User: Which surface does this nanobody cover on its target, a DUF2262 domain-containing protein from Dialister?

Target: MRFDENLRQFVYEYEGIVFAWDEEPEKDFSDTVKKLAANYYERLDDIVRHIAPDLKEMYGVTDPGEIKRKLGKPVIDLTMGEINYLEHTFDYEHIFTLEYLDDEFKQLSHFSVDG

Starting nanobody: ELQLVESGGGLVQAGGSLTVSCAASGFSITYGLMGWSRQAPGKERELVAGIDGGGSTNYADTVKGRFTISRDNAKNTLYLQMNSLKPEDTAMYYCARLRRSRDSGGYEASYWGQGTQVTVSG

Advisor: It covers hydrophobic target residues such as Trp21, Leu78, Met80 and Leu101, along with acidic ones including Asp22, Glu23, Glu82, Glu99 and Asp103. Numbering is sequential along each chain, not an antibody scheme. All structures and outcomes here are computed predictions, not measurements.

User: Could G32M weaken the interaction with the target?

Advisor: Unlikely; it is predicted to strengthen it, making this candidate the incumbent, the design to beat. In CDR1, Gly32 grazes the target's Leu78 and Thr79. Methionine also reaches Met80 and Gly81, perhaps filling spare room beside that loop.

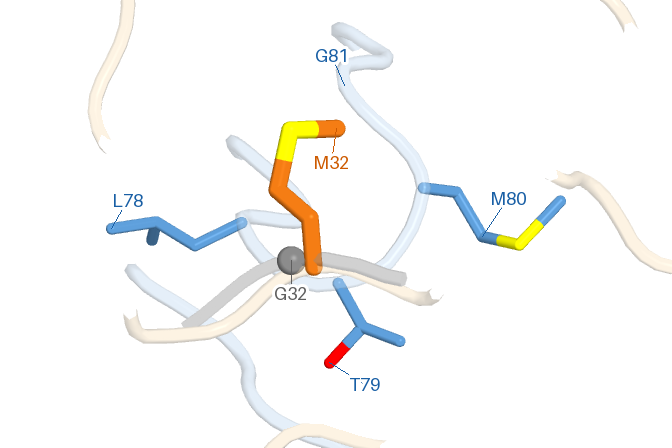
G32M beside target Leu78, Thr79, Met80 and Gly81, with the old side chain gray, the new orange and the target blue. The close-ups each come from a single predicted structure, whose polar contacts are dashed; the text goes by what most predictions agree on, which may be fewer bonds.

User: Does I29F make this a better binder?

Advisor: Yes, by prediction, and the swap is kept. Neither side chain holds a lasting target contact, but the binder's Ser28, Met32 and Leu33 gain contacts with target Asp103, Gly81 and Thr79, respectively. The ring may help shape CDR1.

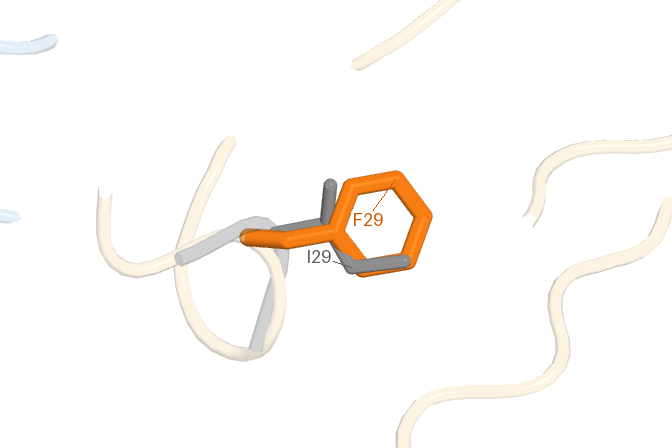
I29F, with no target residue near enough to draw.

User: Is D52G an upgrade over the incumbent?

Advisor: No, it is modelled as a sideways move and is not kept. Glycine removes a negative CDR2 charge near the target's Glu23, and neighbouring binder residues gain hydrogen bonds there. Binder Arg99 loses its salt bridge to target Glu82, possibly offsetting that.

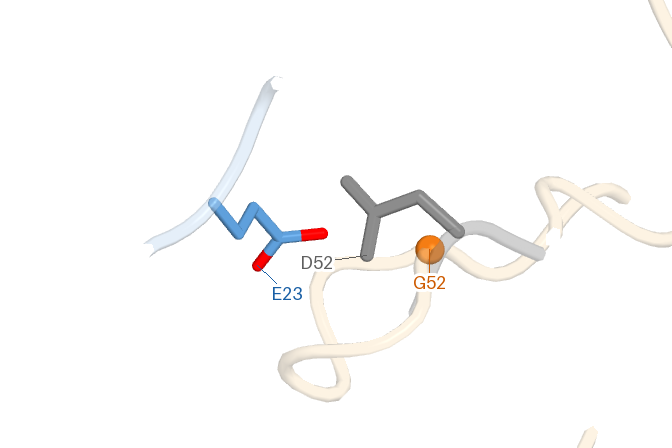
D52G beside target Glu23.

User: How does S28N alter recognition of the target?

Advisor: Predicted recognition worsens sharply. Asparagine keeps both hydrogen bonds that this CDR1 serine makes to the target's Asp103, while CDR3 trades one salt bridge for another. These contacts don't explain so large a drop.

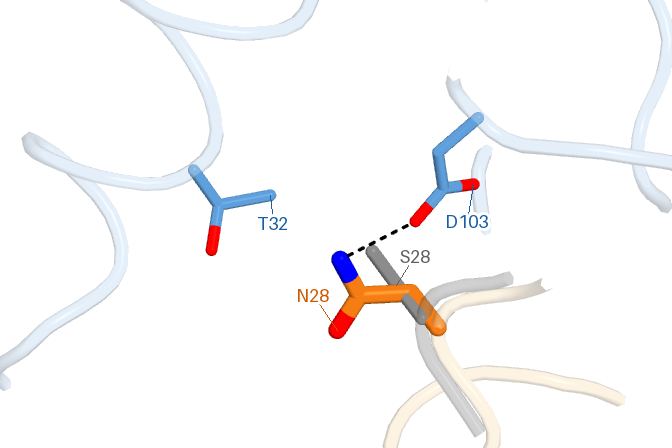
S28N beside target Thr32 and Asp103.

User: Could F27I with Y111F weaken the interaction?

Advisor: Yes, the pair is expected to weaken it. In CDR1, Phe27 brushes target Leu101 through Asp103, whereas isoleucine settles against Asp102. Either ring at CDR3 position 111 rests on Leu101. The binder also loses Met32's packing and Leu33's backbone hydrogen bond, but neither swap can be singled out.

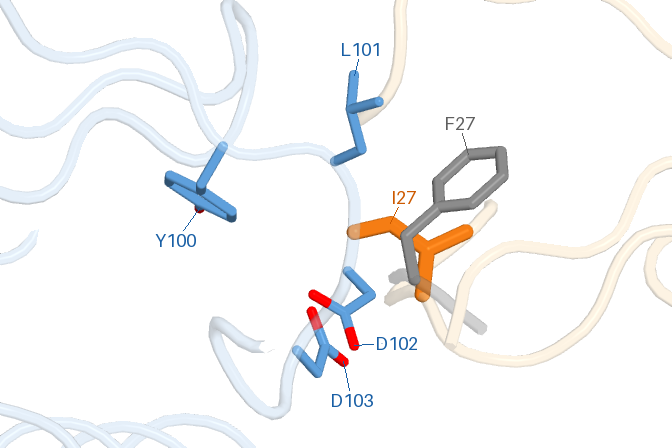
F27I beside target Tyr100, Leu101, Asp102 and Asp103.

User: Does Y31I make this a better binder?

Advisor: No, the prediction is a far worse one. Tyr31 in CDR1 nestles among the target's Trp21, Pro25, Thr32 and Leu78. Isoleucine cannot be placed reliably, so its contacts are unknown; it probably cannot span that patch as a broad ring does.

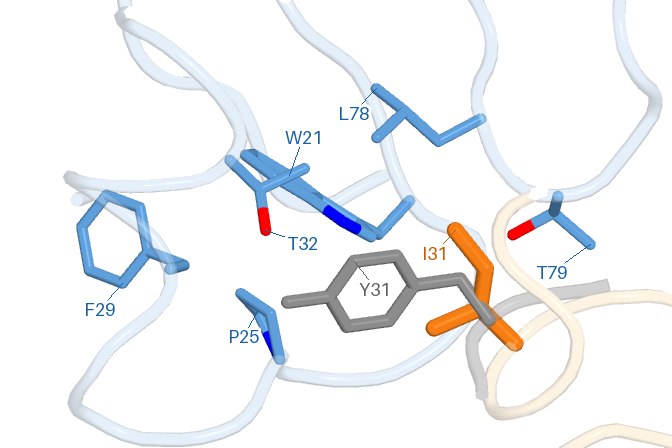
Y31I beside target Trp21, Pro25, Phe29, Thr32, Leu78 and Thr79.

User: Is F27H with R100K an upgrade over the incumbent?

Advisor: No, it is a large predicted downgrade. In CDR3, lysine preserves arginine's salt bridge to target Asp22 and its contact with Met80. Binder His27 presses on target Asp103, and neighbouring Gly26 loses its backbone hydrogen bond there. That suggests trouble in CDR1, though this candidate cannot separate the swaps.

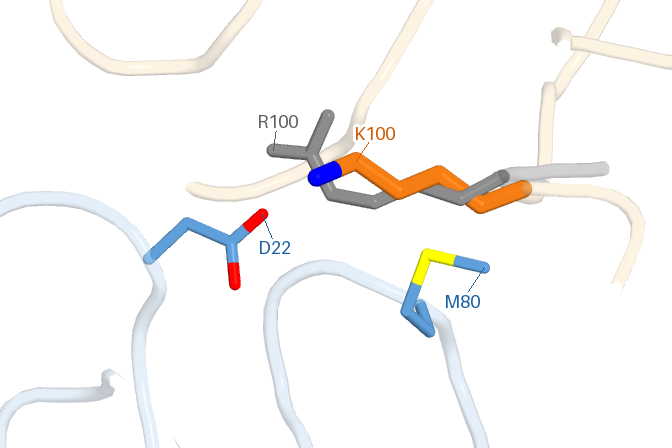
R100K beside target Asp22 and Met80.

User: How does D52E alter recognition?

Advisor: Modelled recognition is essentially unchanged, so the incumbent stays. The longer side chain lies against the target's Glu23, and binder Gly54 gains a backbone hydrogen bond to it, but the two negative charges remain close.

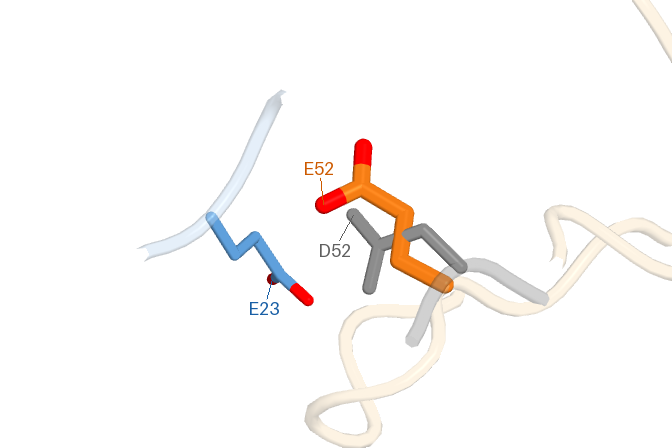
D52E beside target Glu23.

User: Could S28M weaken the interaction?

Advisor: Yes, it is predicted to weaken it greatly. Methionine leans on target Thr32 and Asp103 but gives up both of serine's hydrogen bonds. Since asparagine keeps those bonds and also fares badly, serine's small size may be what matters.

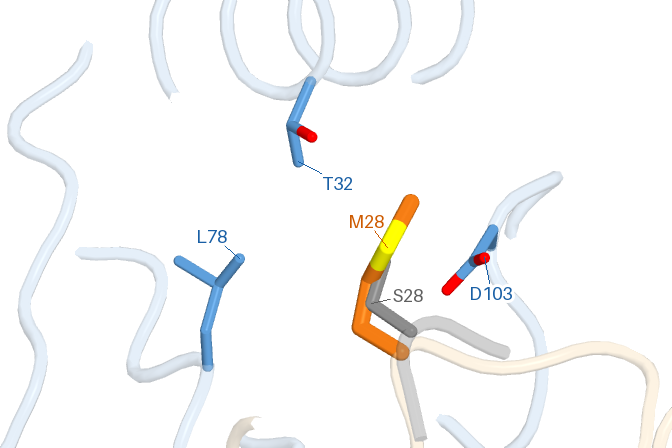
S28M beside target Thr32, Leu78 and Asp103.

User: Do L33Q and R99H together make a better binder?

Advisor: No, a worse one is predicted. CDR1 loses Leu33's backbone hydrogen bond to target Thr79, and CDR3 loses Arg99's salt bridge to target Glu82. Both replacements only skim the surface, and either could be responsible.

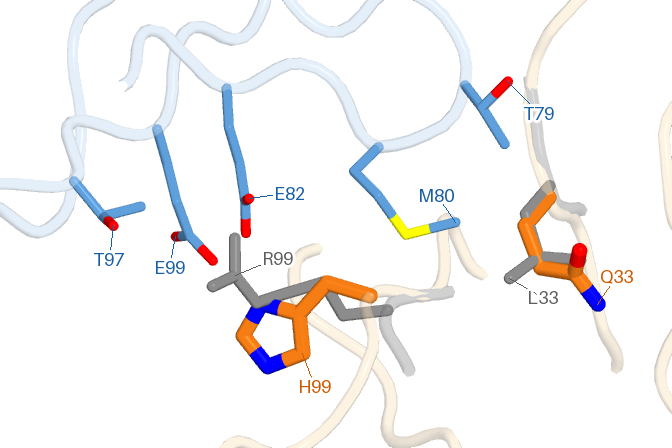
R99H and L33Q beside target Thr79, Met80, Glu82, Thr97 and Glu99.

User: Is L33D with R99S an upgrade over the incumbent?

Advisor: No, it is computed to be a sideways move and is not kept. The same two bonds disappear, binder Asp33 sits near the like-charged target Asp22, and Ser99 just brushes Met80. Those bonds therefore seem dispensable, and the contacts don't explain why this pair fares better than the previous one.

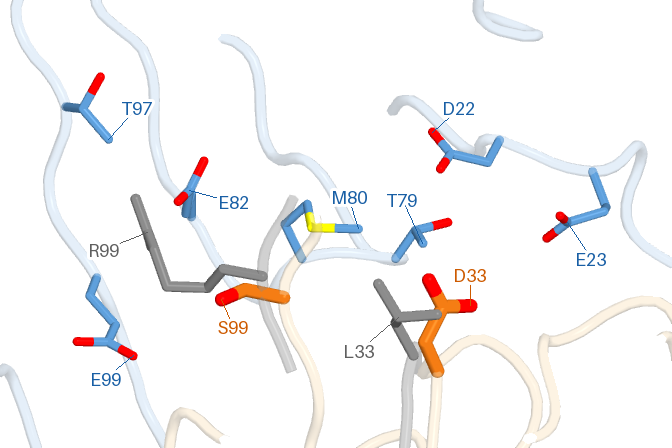
L33D and R99S beside target Asp22, Glu23, Thr79, Met80, Glu82, Thr97 and Glu99.

User: How does S110T alter recognition?

Advisor: Predicted recognition stays about the same, and serine remains. Ser110 in CDR3 hydrogen bonds to the target's Glu99, while threonine finds no stable contact, so that bond probably contributes little.

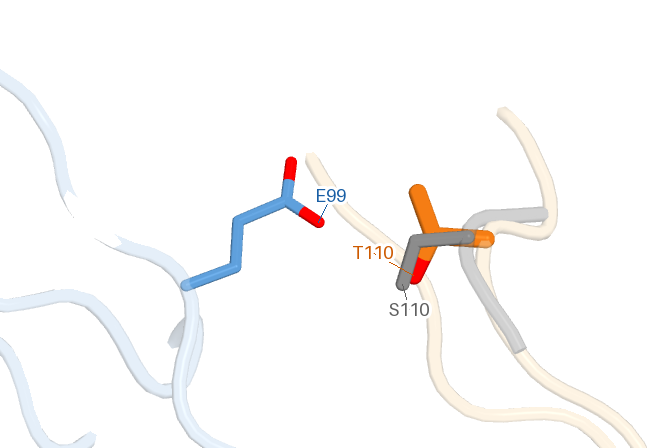
S110T beside target Glu99.

User: Could G26R weaken the interaction?

Advisor: Yes, severe weakening is expected. Gly26 in CDR1 pairs backbone to backbone with the target's Asp103. Arginine loses that hydrogen bond and only grazes Asp102 and Asp103, despite its complementary charge. The pairing may need a backbone shape that glycine adopts more easily.

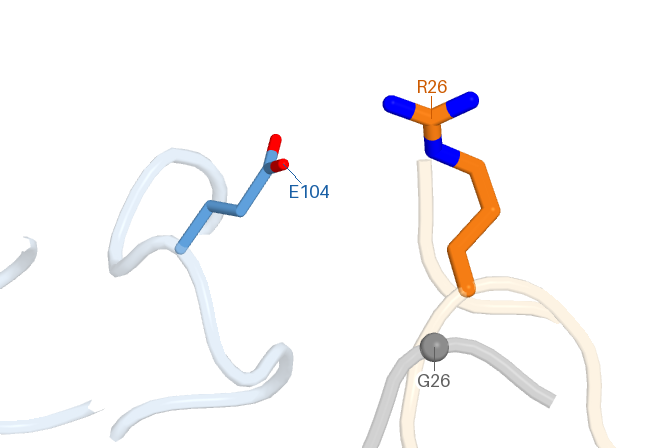
G26R beside target Glu104.

User: Does F27H alone make this a better binder?

Advisor: No, it is modelled as far worse, so this swap needs no help from R100K to cause a large drop. Histidine still brushes target Asp102 and Asp103 but loses Leu101, and binder Met32 no longer rests on target Gly81. Given the isoleucine candidate too, a large hydrophobic ring may support CDR1's shape.

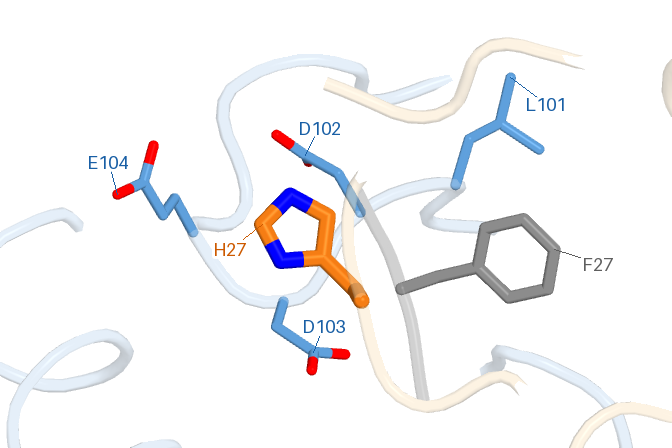
F27H beside target Leu101, Asp102, Asp103 and Glu104.

User: Is D52T with N58T an upgrade over the incumbent?

Advisor: Yes, it is a predicted upgrade, and both CDR2 swaps carry forward. Thr52 replaces a repelling charge with a hydrogen bond and packing against the target's Glu23, a combination neither glycine nor glutamate offers. Binder Gly54 also bonds to Glu23, while Arg99 loses its salt bridge. Position 58 has no lasting target contact before or after, so Thr52 is the likelier cause, though it is not tested alone.

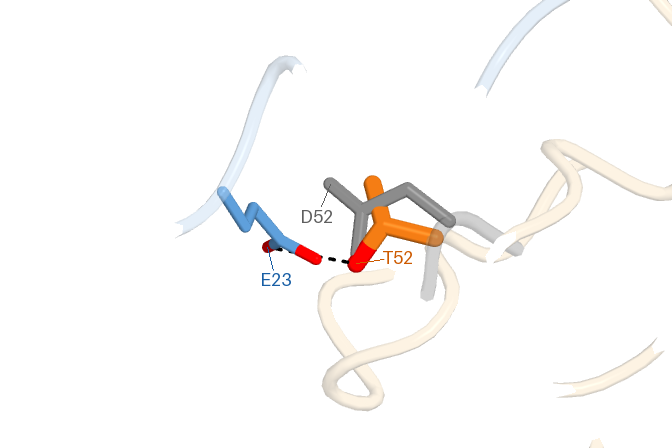
D52T beside target Glu23.

User: How do R97L and R102K together alter recognition?

Advisor: Computed recognition worsens. In CDR3, Arg97 hydrogen bonds to the backbone of target Tyr100 and Leu101, which leucine's side chain cannot do. Lys102 still lies against target Asp114 but lacks arginine's salt bridge. Either loss could matter.

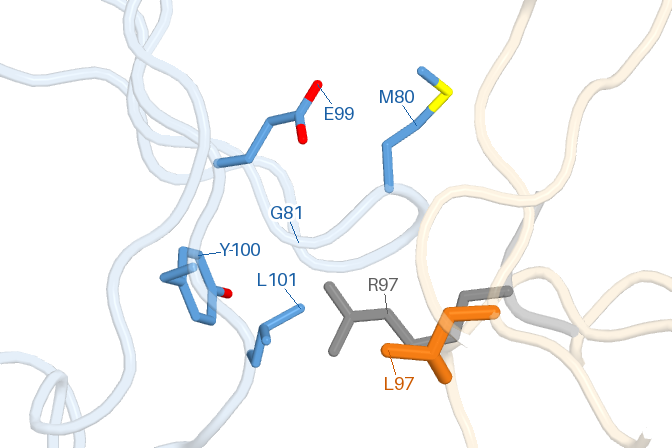
R97L beside target Met80, Gly81, Glu99, Tyr100 and Leu101.

User: Could R97K with L98H weaken the interaction?

Advisor: Yes, weakening is predicted. Lys97 exchanges arginine's hydrogen bonds for one to the target's Met80 backbone and a salt bridge to Glu99. Binder position 98 only skims Met80 either way. Both candidates lacking Arg97 decline, hinting that its forked, bond-donating tip matters beyond charge, but each carries a second swap.

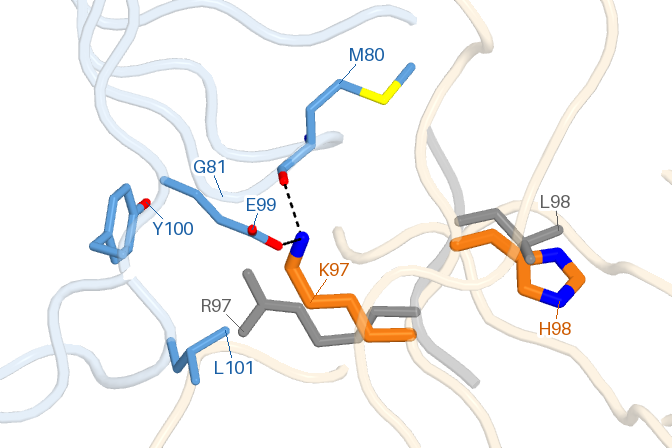
R97K and L98H beside target Met80, Gly81, Glu99, Tyr100 and Leu101.

User: Which design comes out best overall?

Advisor: The candidate carrying I29F, G32M, D52T and N58T. It is predicted to bind far better than the starting nanobody, with a confidently modelled interface.

Final nanobody: ELQLVESGGGLVQAGGSLTVSCAASGFSFTYMLMGWSRQAPGKERELVAGITGGGSTTYADTVKGRFTISRDNAKNTLYLQMNSLKPEDTAMYYCARLRRSRDSGGYEASYWGQGTQVTVSG

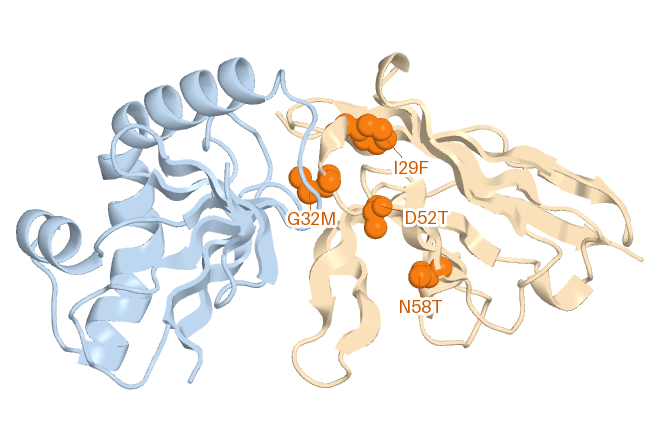
The final complex, with the target pale blue, the binder pale orange and the changed side chains as orange spheres.

User: What does this target want from a binder?

Advisor: The predictions favor an interface led by CDR1: flexible Gly26 and small, polar Ser28 against target Asp103, aromatic Tyr31 on the Trp21 patch, and hydrophobic Met32 beside target Met80 and Gly81. The binder's Phe27 and Phe29 probably support that loop.

In CDR2 they favor neutral, hydrogen-bonding Thr52 facing target Glu23, accompanied by Thr58. In CDR3 they favor keeping Arg97 against the target's backbone at Tyr100 and Leu101, with Arg100 and Arg102 meeting acidic side chains. The binder's Leu33, Arg99 and Ser110 tolerate some replacements.

They argue against enlarging binder positions 26 or 28, replacing Phe27 or Tyr31, and assuming that added positive charge helps just because the surface is acidic.